# Editing a nanobody against a Chloroflexota ABM domain protein

The starting design was a nanobody (VHH) modelled against an ABM domain-containing protein from unclassified Chloroflexota. It lay along a helical stretch of the target, with its CDR3 loop paired against a nearby strand. All structures and outcomes here were computed, and none was measured.

Target sequence, possibly one domain of the protein: MPRIVVTAAVKDVEAWLKFKPELIAQMSAVASDGTSYVAMDGSNRVASTWDVPDMEAFQAAQTAASAEMAEAMERYGMIPPATVYIEK

Starting nanobody: QVQLQESGGGLVQAGGSLRLSCAASGSIRSINNAGWYRQAPGKQRELVAHSTSKGNANYADSVKGRFTISRDNAKNTVYLQMNSLKPEDTAVYYCNAYVESDGGYLLFYWGQGTQVTVSS

Numbering runs sequentially along each chain and follows no antibody scheme. Binder Asn32, Asn33, His50, Asn96 and Tyr98 hydrogen-bonded to the target helix between Glu56 and Thr63. Framework residues Tyr37, Gln44, Arg45 and Leu47 covered the target from Thr63 to Glu74. In CDR3, Leu106 and Phe108 made backbone hydrogen bonds with target Val84 and Ala82, and Tyr109 rested on target Pro80 and Pro81.

Each mutant was made from the parent sequence, meaning the best design up to that point, and compared with it.

## Phenylalanine 108 to isoleucine

With Ile108, predicted binding was much weaker, and the edit was dropped. The CDR3 phenylalanine had packed against target Gln62, Met73 and Met78, while the mutant could not be placed reliably. A shorter, branched side chain probably cannot fill the space that the flat ring occupied.

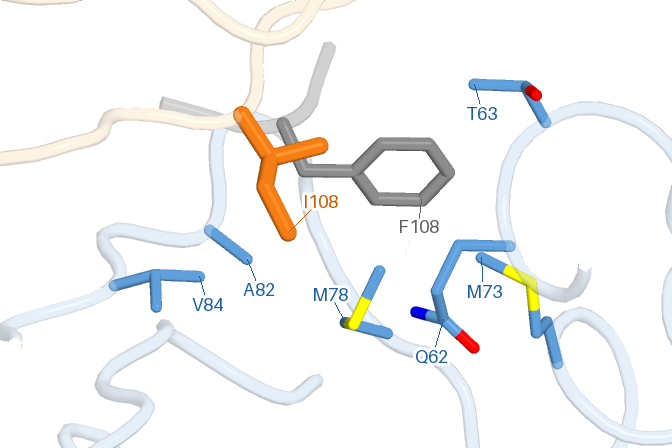
Phenylalanine 108 to isoleucine near target Gln62, Met73 and Met78, with the old side chain gray, the new one orange and target residues blue. Here and below, any dashes link polar atoms that lie close in one sampled model; some don't hold up in repeat predictions, and the text doesn't count them.

## Asparagine 33 to tyrosine, tyrosine 98 to threonine, leucine 106 to proline

The mutant carrying Tyr33, Thr98 and Pro106 underperformed badly in silico and was discarded. No dependable pose emerged. Binder Asn33 had hydrogen-bonded to target Glu56, and binder Tyr98 to target Gln62. Proline lacks a backbone NH and could disrupt the pairing of position 106 with target Val84, but any of the edits may have contributed.

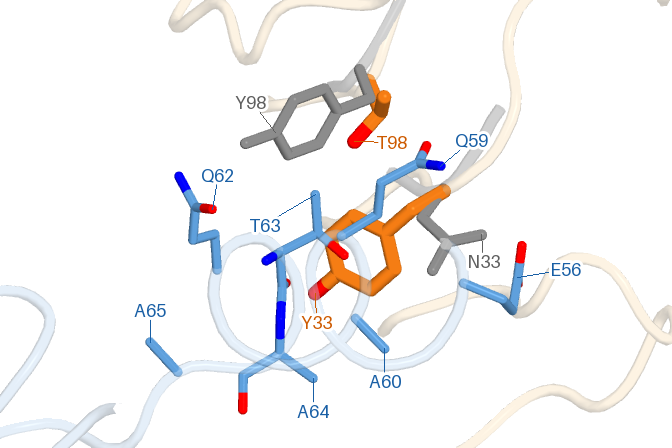
Asparagine 33 to tyrosine and tyrosine 98 to threonine, laid onto the parent pose near target Glu56, Gln59 and Gln62.

## Serine 53 to arginine, tyrosine 98 to histidine, tyrosine 105 to phenylalanine

Arg53, His98 and Phe105 together were computed to be strongly unfavorable and were not kept. Ser53 in CDR2 had only grazed target Glu56, while binder Tyr105 had packed on target Thr83 and Tyr85. The smaller, more polar histidine might cover target Gln59 and Gln62 poorly, although the model gave no trustworthy complex to check.

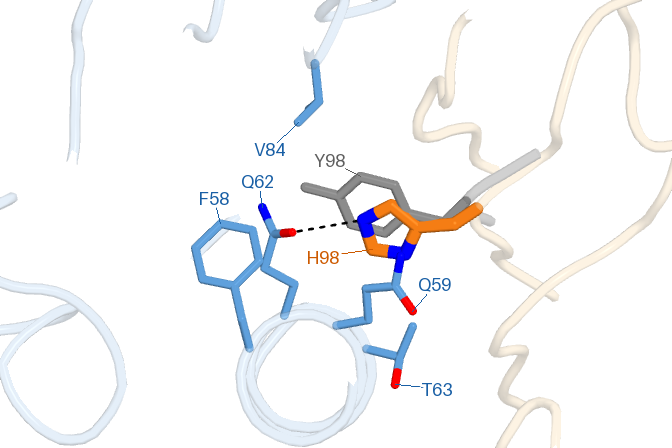
Tyrosine 98 to histidine beside target Phe58, Gln59, Gln62 and Thr63.

## Asparagine 33 to tyrosine, alanine 34 to threonine, leucine 107 to tyrosine

The predicted effect of Tyr33, Thr34 and Tyr107 was sharply negative, so the parent sequence stood. Both CDR1 edits added bulk near target Thr63, and the CDR3 edit replaced a leucine lying on target Pro81 and Thr83. Crowding is plausible, but the mutant's placement was too uncertain to show it.

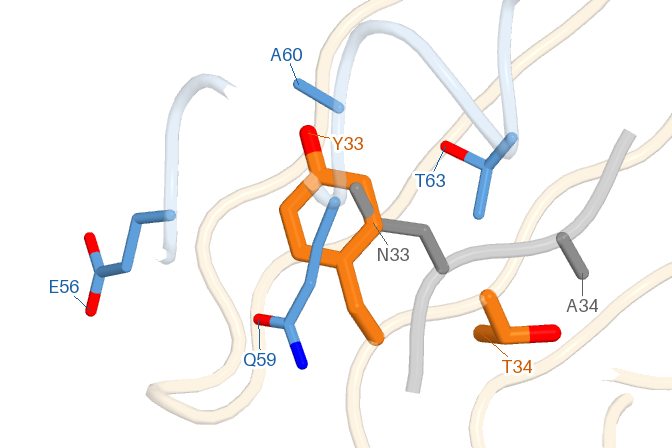
Asparagine 33 to tyrosine and alanine 34 to threonine near target Glu56, Gln59 and Thr63.

## Tyrosine 109 to tryptophan

With Trp109, predicted binding was improved, and this mutant became the parent sequence. The larger CDR3 ring kept target Pro80 and Pro81 and also reached Met73, Met78, Ile79 and Ala82. Broader cover of this nonpolar patch probably helped.

The strand pairing also slid by one residue. Binder Tyr105 now bonded to the backbone of target Val84 and binder Leu107 to that of target Ala82, while binder Phe108 moved onto target Pro81. Binder Asn32 and Asn96 lost their hydrogen bonds to the helix.

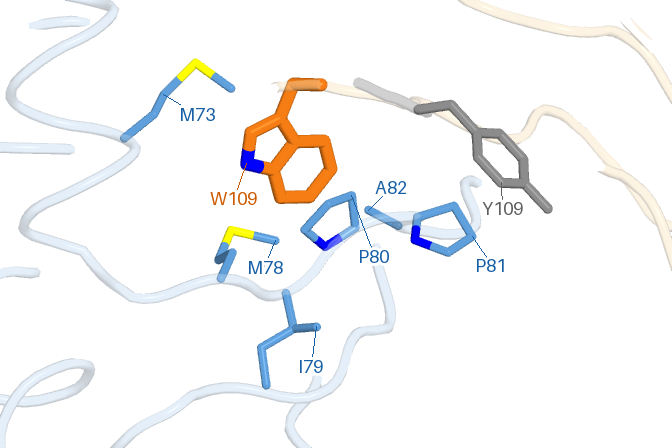
Tyrosine 109 to tryptophan among target Met73, Met78, Pro80 and Pro81, with the old binder laid onto the new pose.

## Serine 53 to threonine, tyrosine 98 to histidine, phenylalanine 108 to tyrosine

Combining Thr53, His98 and Tyr108 greatly reduced predicted binding, and the mutant was set aside without a credible pose. Binder Tyr98 had spanned target Gln59, Gln62, Thr63 and Val84, whereas Ser53 had hardly engaged the target. Both ring edits made packing residues more polar, a possible cost that this combination could not isolate.

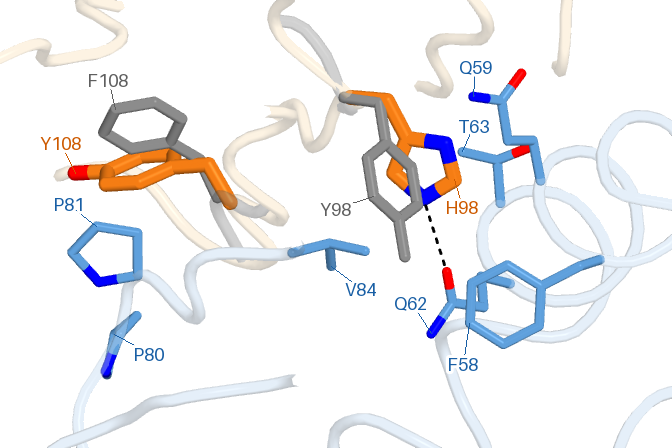
Tyrosine 98 to histidine and phenylalanine 108 to tyrosine, with target Gln59, Gln62, Pro81 and Val84.

## Asparagine 32 to threonine, tyrosine 105 to arginine, leucine 107 to tyrosine

The mutant with Thr32, Arg105 and Tyr107 underperformed in silico and was not carried forward. Thr32 gained a hydrogen bond to target Gln59, but Arg105 made no lasting contact, and the backbone bond to target Val84 passed to binder Leu106. Tyr107 lay on target Pro81 and Thr83, giving up the leucine's contacts with target Gln62 and Ala82. Binder Trp109 also lost target Met73, so the CDR3 rearrangement may have outweighed the new bond.

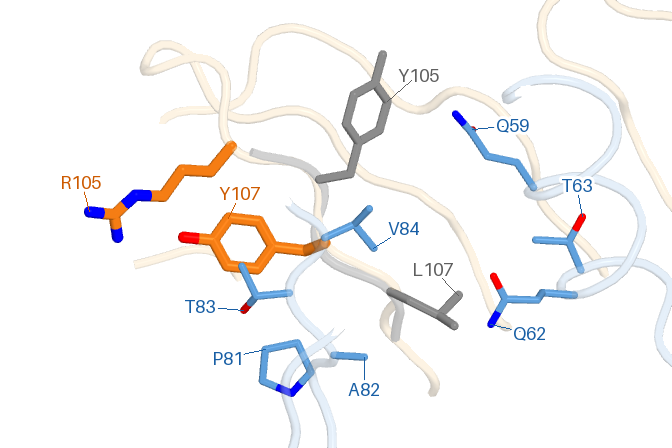
Leucine 107 to tyrosine and tyrosine 105 to arginine near target Gln62, Pro81, Thr83 and Val84.

## Asparagine 96 to serine

Predicted binding was weaker with Ser96, and asparagine was retained. At the base of CDR3, Asn96 had only brushed target Thr63 in this parent, and serine similarly brushed target Gln62 and Thr63. These contacts do not explain the loss.

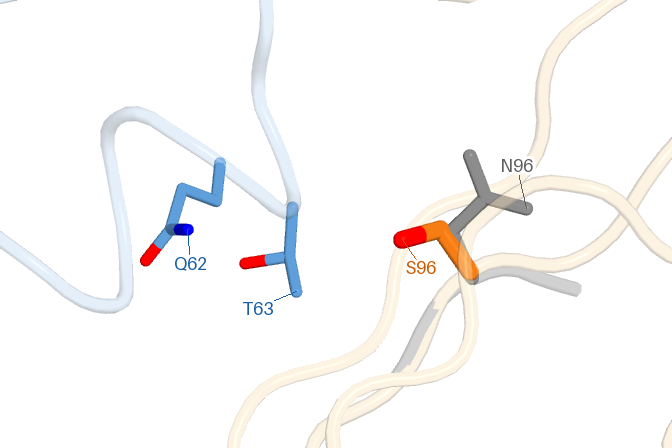
Asparagine 96 to serine beside target Gln62 and Thr63.

## Alanine 34 to valine, glycine 35 to aspartate, tryptophan 109 to leucine

Val34, Asp35 and Leu109 had a large negative predicted effect and were rejected. The model found no convincing complex. The small CDR1 residues had sat just within reach of target Thr63, where added bulk and charge may fit poorly. Leucine also offered less surface than tryptophan for the target's methionine and proline patch.

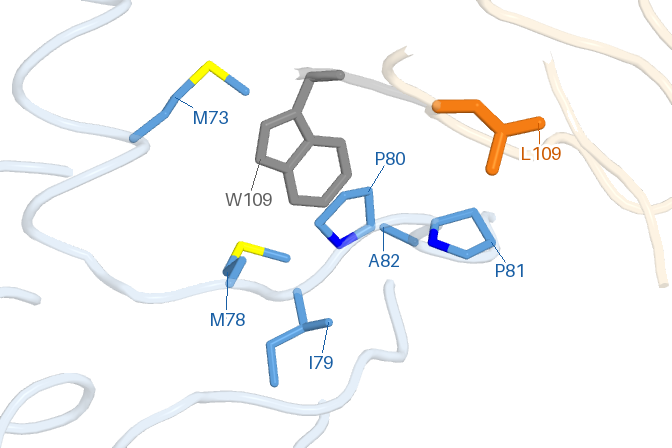
Tryptophan 109 to leucine, laid onto the parent pose near target Met73, Met78, Pro80 and Pro81.

## Alanine 34 to glutamine, leucine 107 to methionine, tryptophan 109 to methionine

With Gln34, Met107 and Met109, predicted binding was essentially unchanged, and the parent sequence stayed. Gln34 remained at the margin of target Thr63, and both methionines packed only on target Pro81. Binder Arg45 lost its salt bridge to target Glu74, and binder His50 its hydrogen bond to target Thr63. New packing by binder Asn96 on the helix and Tyr105 on the strand may have compensated. The tryptophan's broad reach was evidently dispensable in this combination.

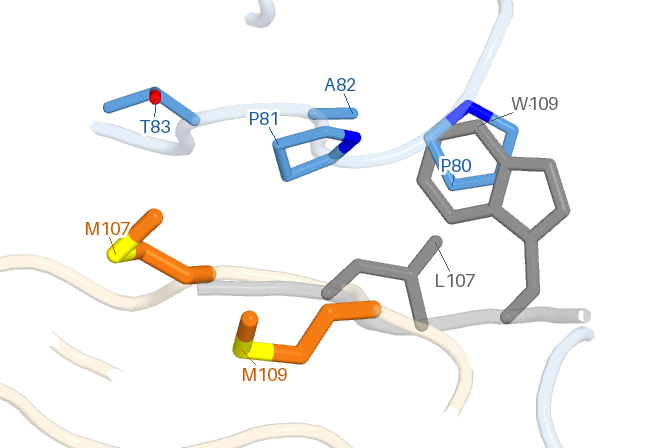
Tryptophan 109 to methionine and leucine 107 to methionine near target Pro81 and Thr83, with the old binder laid onto the new pose.

## Asparagine 33 to aspartate, tyrosine 98 to phenylalanine, tryptophan 109 to phenylalanine

The mutant carrying Asp33, Phe98 and Phe109 outperformed the parent sequence in silico and replaced it. Asp33 kept its packing on target Thr63 but lost Gln59 and the hydrogen bond to Glu56. Phe98 gave up the hydrogen bond to target Gln62 and the contact with Val84, yet still packed along the helix and now reached Phe58. Phe109 touched only target Pro81.

Binder Tyr37 and Asn96 gained hydrogen bonds to the backbone of target Gln62, and Leu106 again paired with target Val84. A better seat on the helix may explain the gain, though no single edit can be credited.

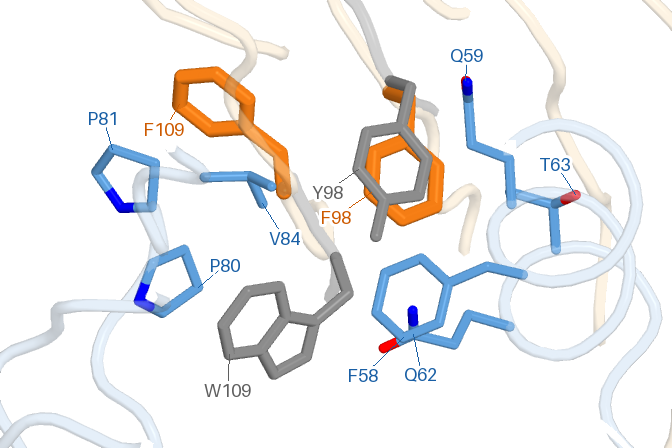
Tyrosine 98 to phenylalanine and tryptophan 109 to phenylalanine, with target Phe58, Gln59, Gln62 and Pro81.

## Aspartate 33 to glutamine, phenylalanine 98 to glutamine, leucine 106 to isoleucine

Predicted binding fell steeply with Gln33, Gln98 and Ile106, so none was kept. The pose could not be resolved with confidence. Gln33 lengthened a side chain lying on target Thr63, Gln98 removed the ring from the helix, and Ile106 moved a branch closer to the backbone paired with target Val84. Each could have disturbed the fit.

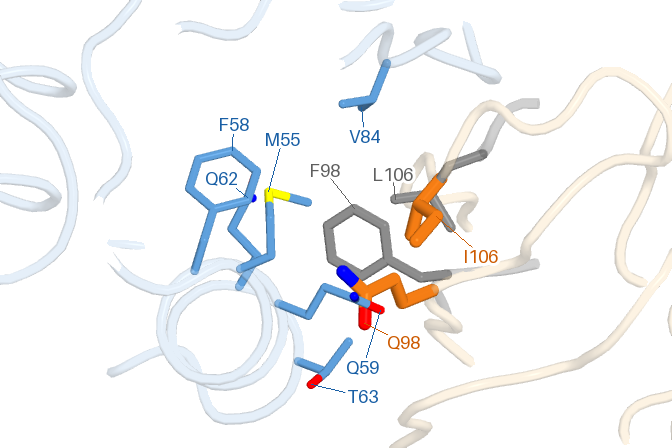
Leucine 106 to isoleucine and phenylalanine 98 to glutamine, laid onto the parent pose near target Phe58, Gln62 and Val84.

## Glycine 35 to alanine, lysine 54 to asparagine, phenylalanine 98 to leucine

The set of Ala35, Asn54 and Leu98 was computed to be highly unfavorable and was dropped. It yielded no reliable pose. Asn54 removed the CDR2 charge that had formed a salt bridge with target Glu56, and Ala35 added a methyl near target Thr63. Leucine kept position 98 nonpolar but may not match a ring's cover of the helix.

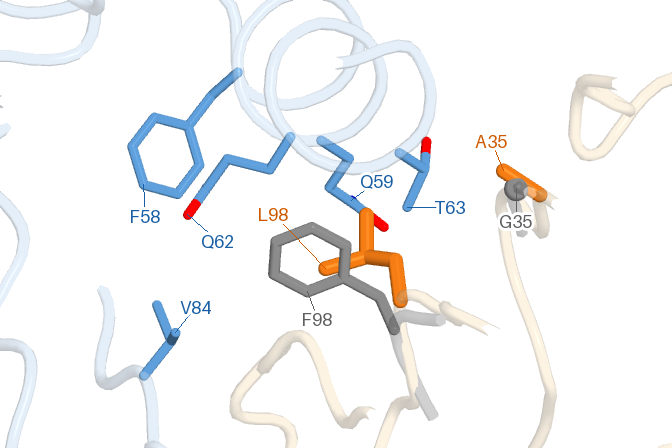
Phenylalanine 98 to leucine and glycine 35 to alanine, laid onto the parent pose near target Phe58, Gln62 and Thr63.

## Isoleucine 28 to valine, valine 99 to isoleucine, phenylalanine 109 to tyrosine

Despite their similar chemistry, Val28, Ile99 and Tyr109 left predicted binding far weaker and were not adopted. Binder positions 28 and 99 made no steady target contact before or after, and Tyr109 added target Pro80 to Pro81. Binder Asp33 and His50 gained contact with target Ala60, while binder Gln44 lost target Ala67 and Glu71. This suggests that the nanobody shifted, although the local contacts do not say why.

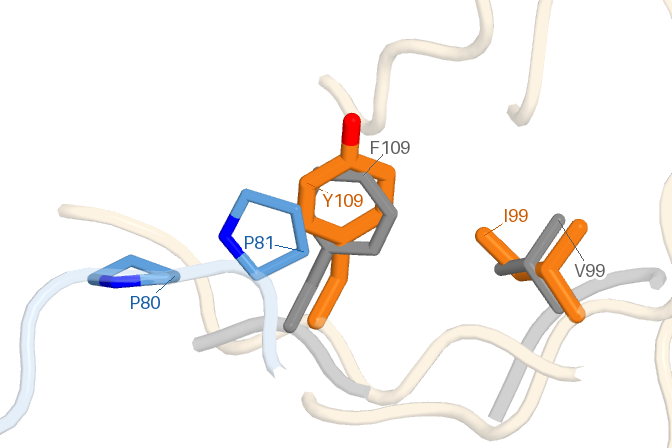
Phenylalanine 109 to tyrosine and valine 99 to isoleucine, with target Pro80 and Pro81.

## Asparagine 96 to glutamine

Gln96 was computed to be very unfavorable, and Asn96 stayed. Asparagine had bonded to the backbone of target Gln62 and packed on Thr63, whereas the longer glutamine only skimmed that region. Binder Tyr37 also lost its bond to target Gln62, and binder Gln44 again let go of target Ala67 and Glu71. Since the shorter serine had also done worse, this site appears to suit an amide of asparagine's length.

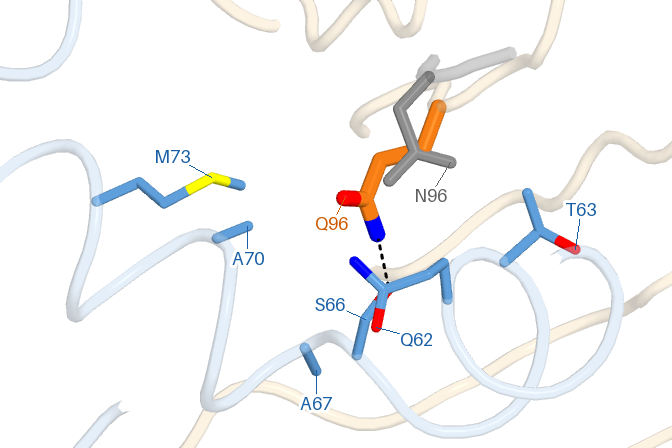
Asparagine 96 to glutamine near target Gln62, Thr63, Ser66 and Ala70.

## Asparagine 32 to aspartate, phenylalanine 98 to tyrosine, phenylalanine 109 to tyrosine

The mutant with Asp32, Tyr98 and Tyr109 underperformed by a wide margin in silico and was discarded, with its placement uncertain. The phenylalanines had packed on the target helix and Pro81, and Asn32 had just reached target Gln59. Both tyrosines were present in the starting design, so context probably mattered. Adjacent binder Asp32 and Asp33 may have put too much negative charge near target Glu56.

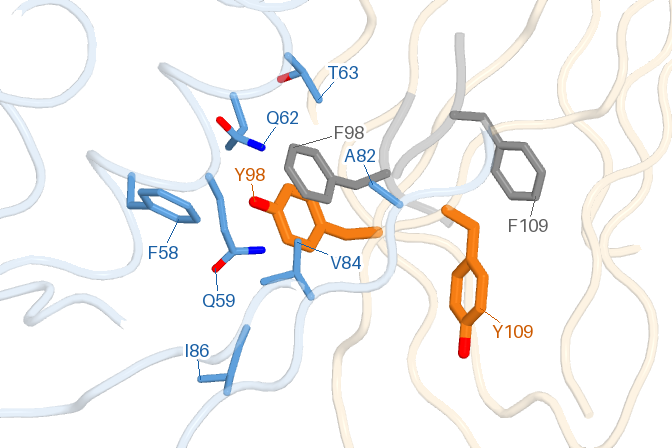
Phenylalanine 98 to tyrosine and phenylalanine 109 to tyrosine, with target Phe58, Gln59, Gln62 and Ala82.

## Leucine 106 to arginine

Arg106 reduced predicted binding severely and was rejected. The CDR3 leucine had both packed on target Val84 and paired with its backbone, and the mutant had no dependable pose. A long, charged side chain is probably a poor partner for that nonpolar contact.

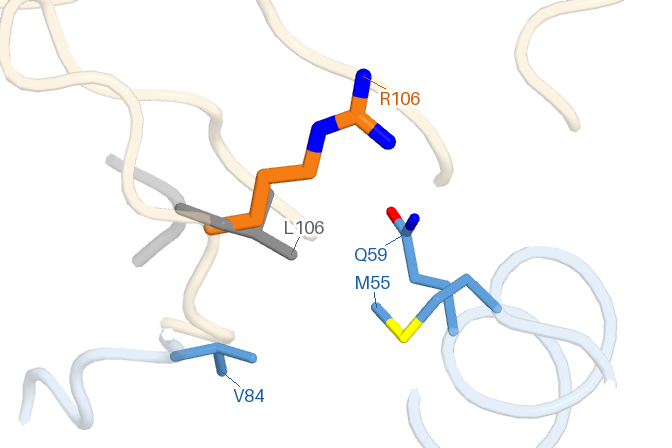
Leucine 106 to arginine, laid onto the parent pose near target Met55, Gln59 and Val84.

## Leucine 106 to asparagine

The predicted effect of Asn106 was strongly negative, leaving the parent sequence in place. Asparagine is near leucine in size and can make the same backbone bonds, yet no credible complex formed in the model. The contact with target Val84 therefore seems to need a nonpolar side chain. Shape may matter too, since the combinations containing isoleucine or proline here also fared poorly.

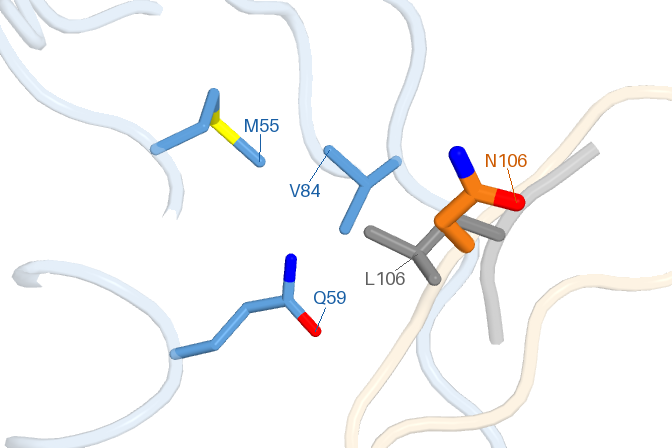
Leucine 106 to asparagine, laid onto the parent pose beside target Met55, Gln59 and Val84.

## Phenylalanine 109 to valine

With Val109, predicted binding was reduced, and phenylalanine was kept. Both side chains packed on target Pro81, so the contact partner does not explain the difference. The smaller valine may simply cover less of the proline ring.

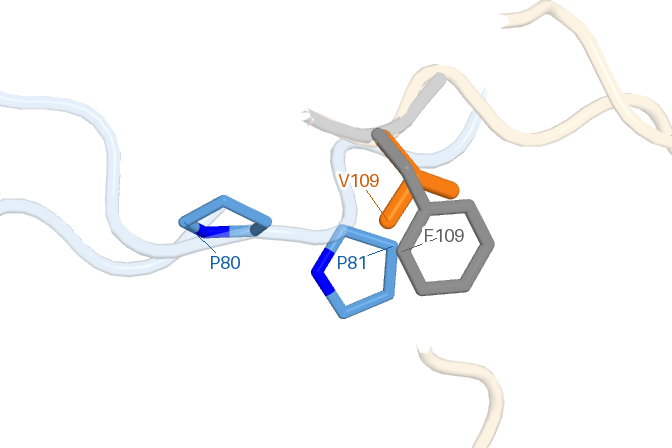
Phenylalanine 109 to valine beside target Pro80 and Pro81.

## The final design

The best design overall differed from the start by asparagine 33 to aspartate, tyrosine 98 to phenylalanine and tyrosine 109 to phenylalanine, the last reached by way of tryptophan. Its predicted binding was far stronger than the start's, and its interface was modelled with confidence.

Final nanobody: QVQLQESGGGLVQAGGSLRLSCAASGSIRSINDAGWYRQAPGKQRELVAHSTSKGNANYADSVKGRFTISRDNAKNTVYLQMNSLKPEDTAVYYCNAFVESDGGYLLFFWGQGTQVTVSS

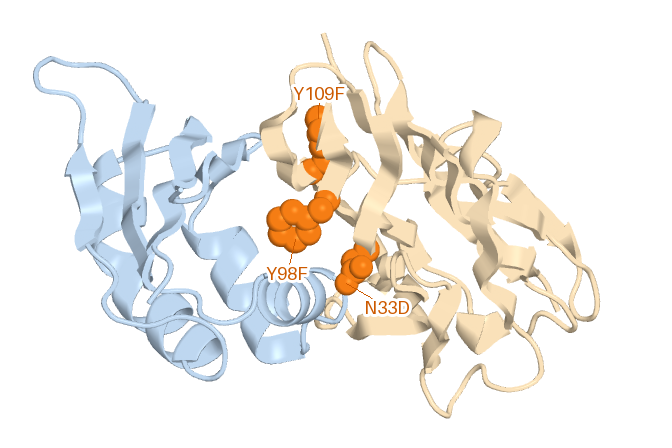
The whole final complex, with the target pale blue, the binder pale orange and side chains that differ from the start as orange spheres.

## What the predictions favor

Along the target helix from Phe58 to Thr63, the predictions favored an aromatic ring at binder position 98, with phenylalanine in the best combination. They also favored hydrogen bonds to target Gln62 and Thr63, supplied by binder Asn96 and the unedited Tyr37 and His50. At the edges, the final model had binder Lys54 paired with target Glu56 and binder Gln44 with target Glu71.

Along the target strand, they favored CDR3 backbone pairing backed by nonpolar side chains: Leu106 on target Val84, and Phe108 against target Gln62, Met73 and Met78. Binder position 109, over target Pro81, was more tolerant. Tryptophan beat tyrosine, phenylalanine beat valine, and methionine held level in one combination.

The clearest things to avoid were polar or charged residues at binder position 106, isoleucine at 108, and a shorter or longer side chain at 96. Replacing the benzene ring at 98 was also disfavored, though only ever alongside other edits. A broader set of contacts from one residue did not guarantee stronger predicted binding.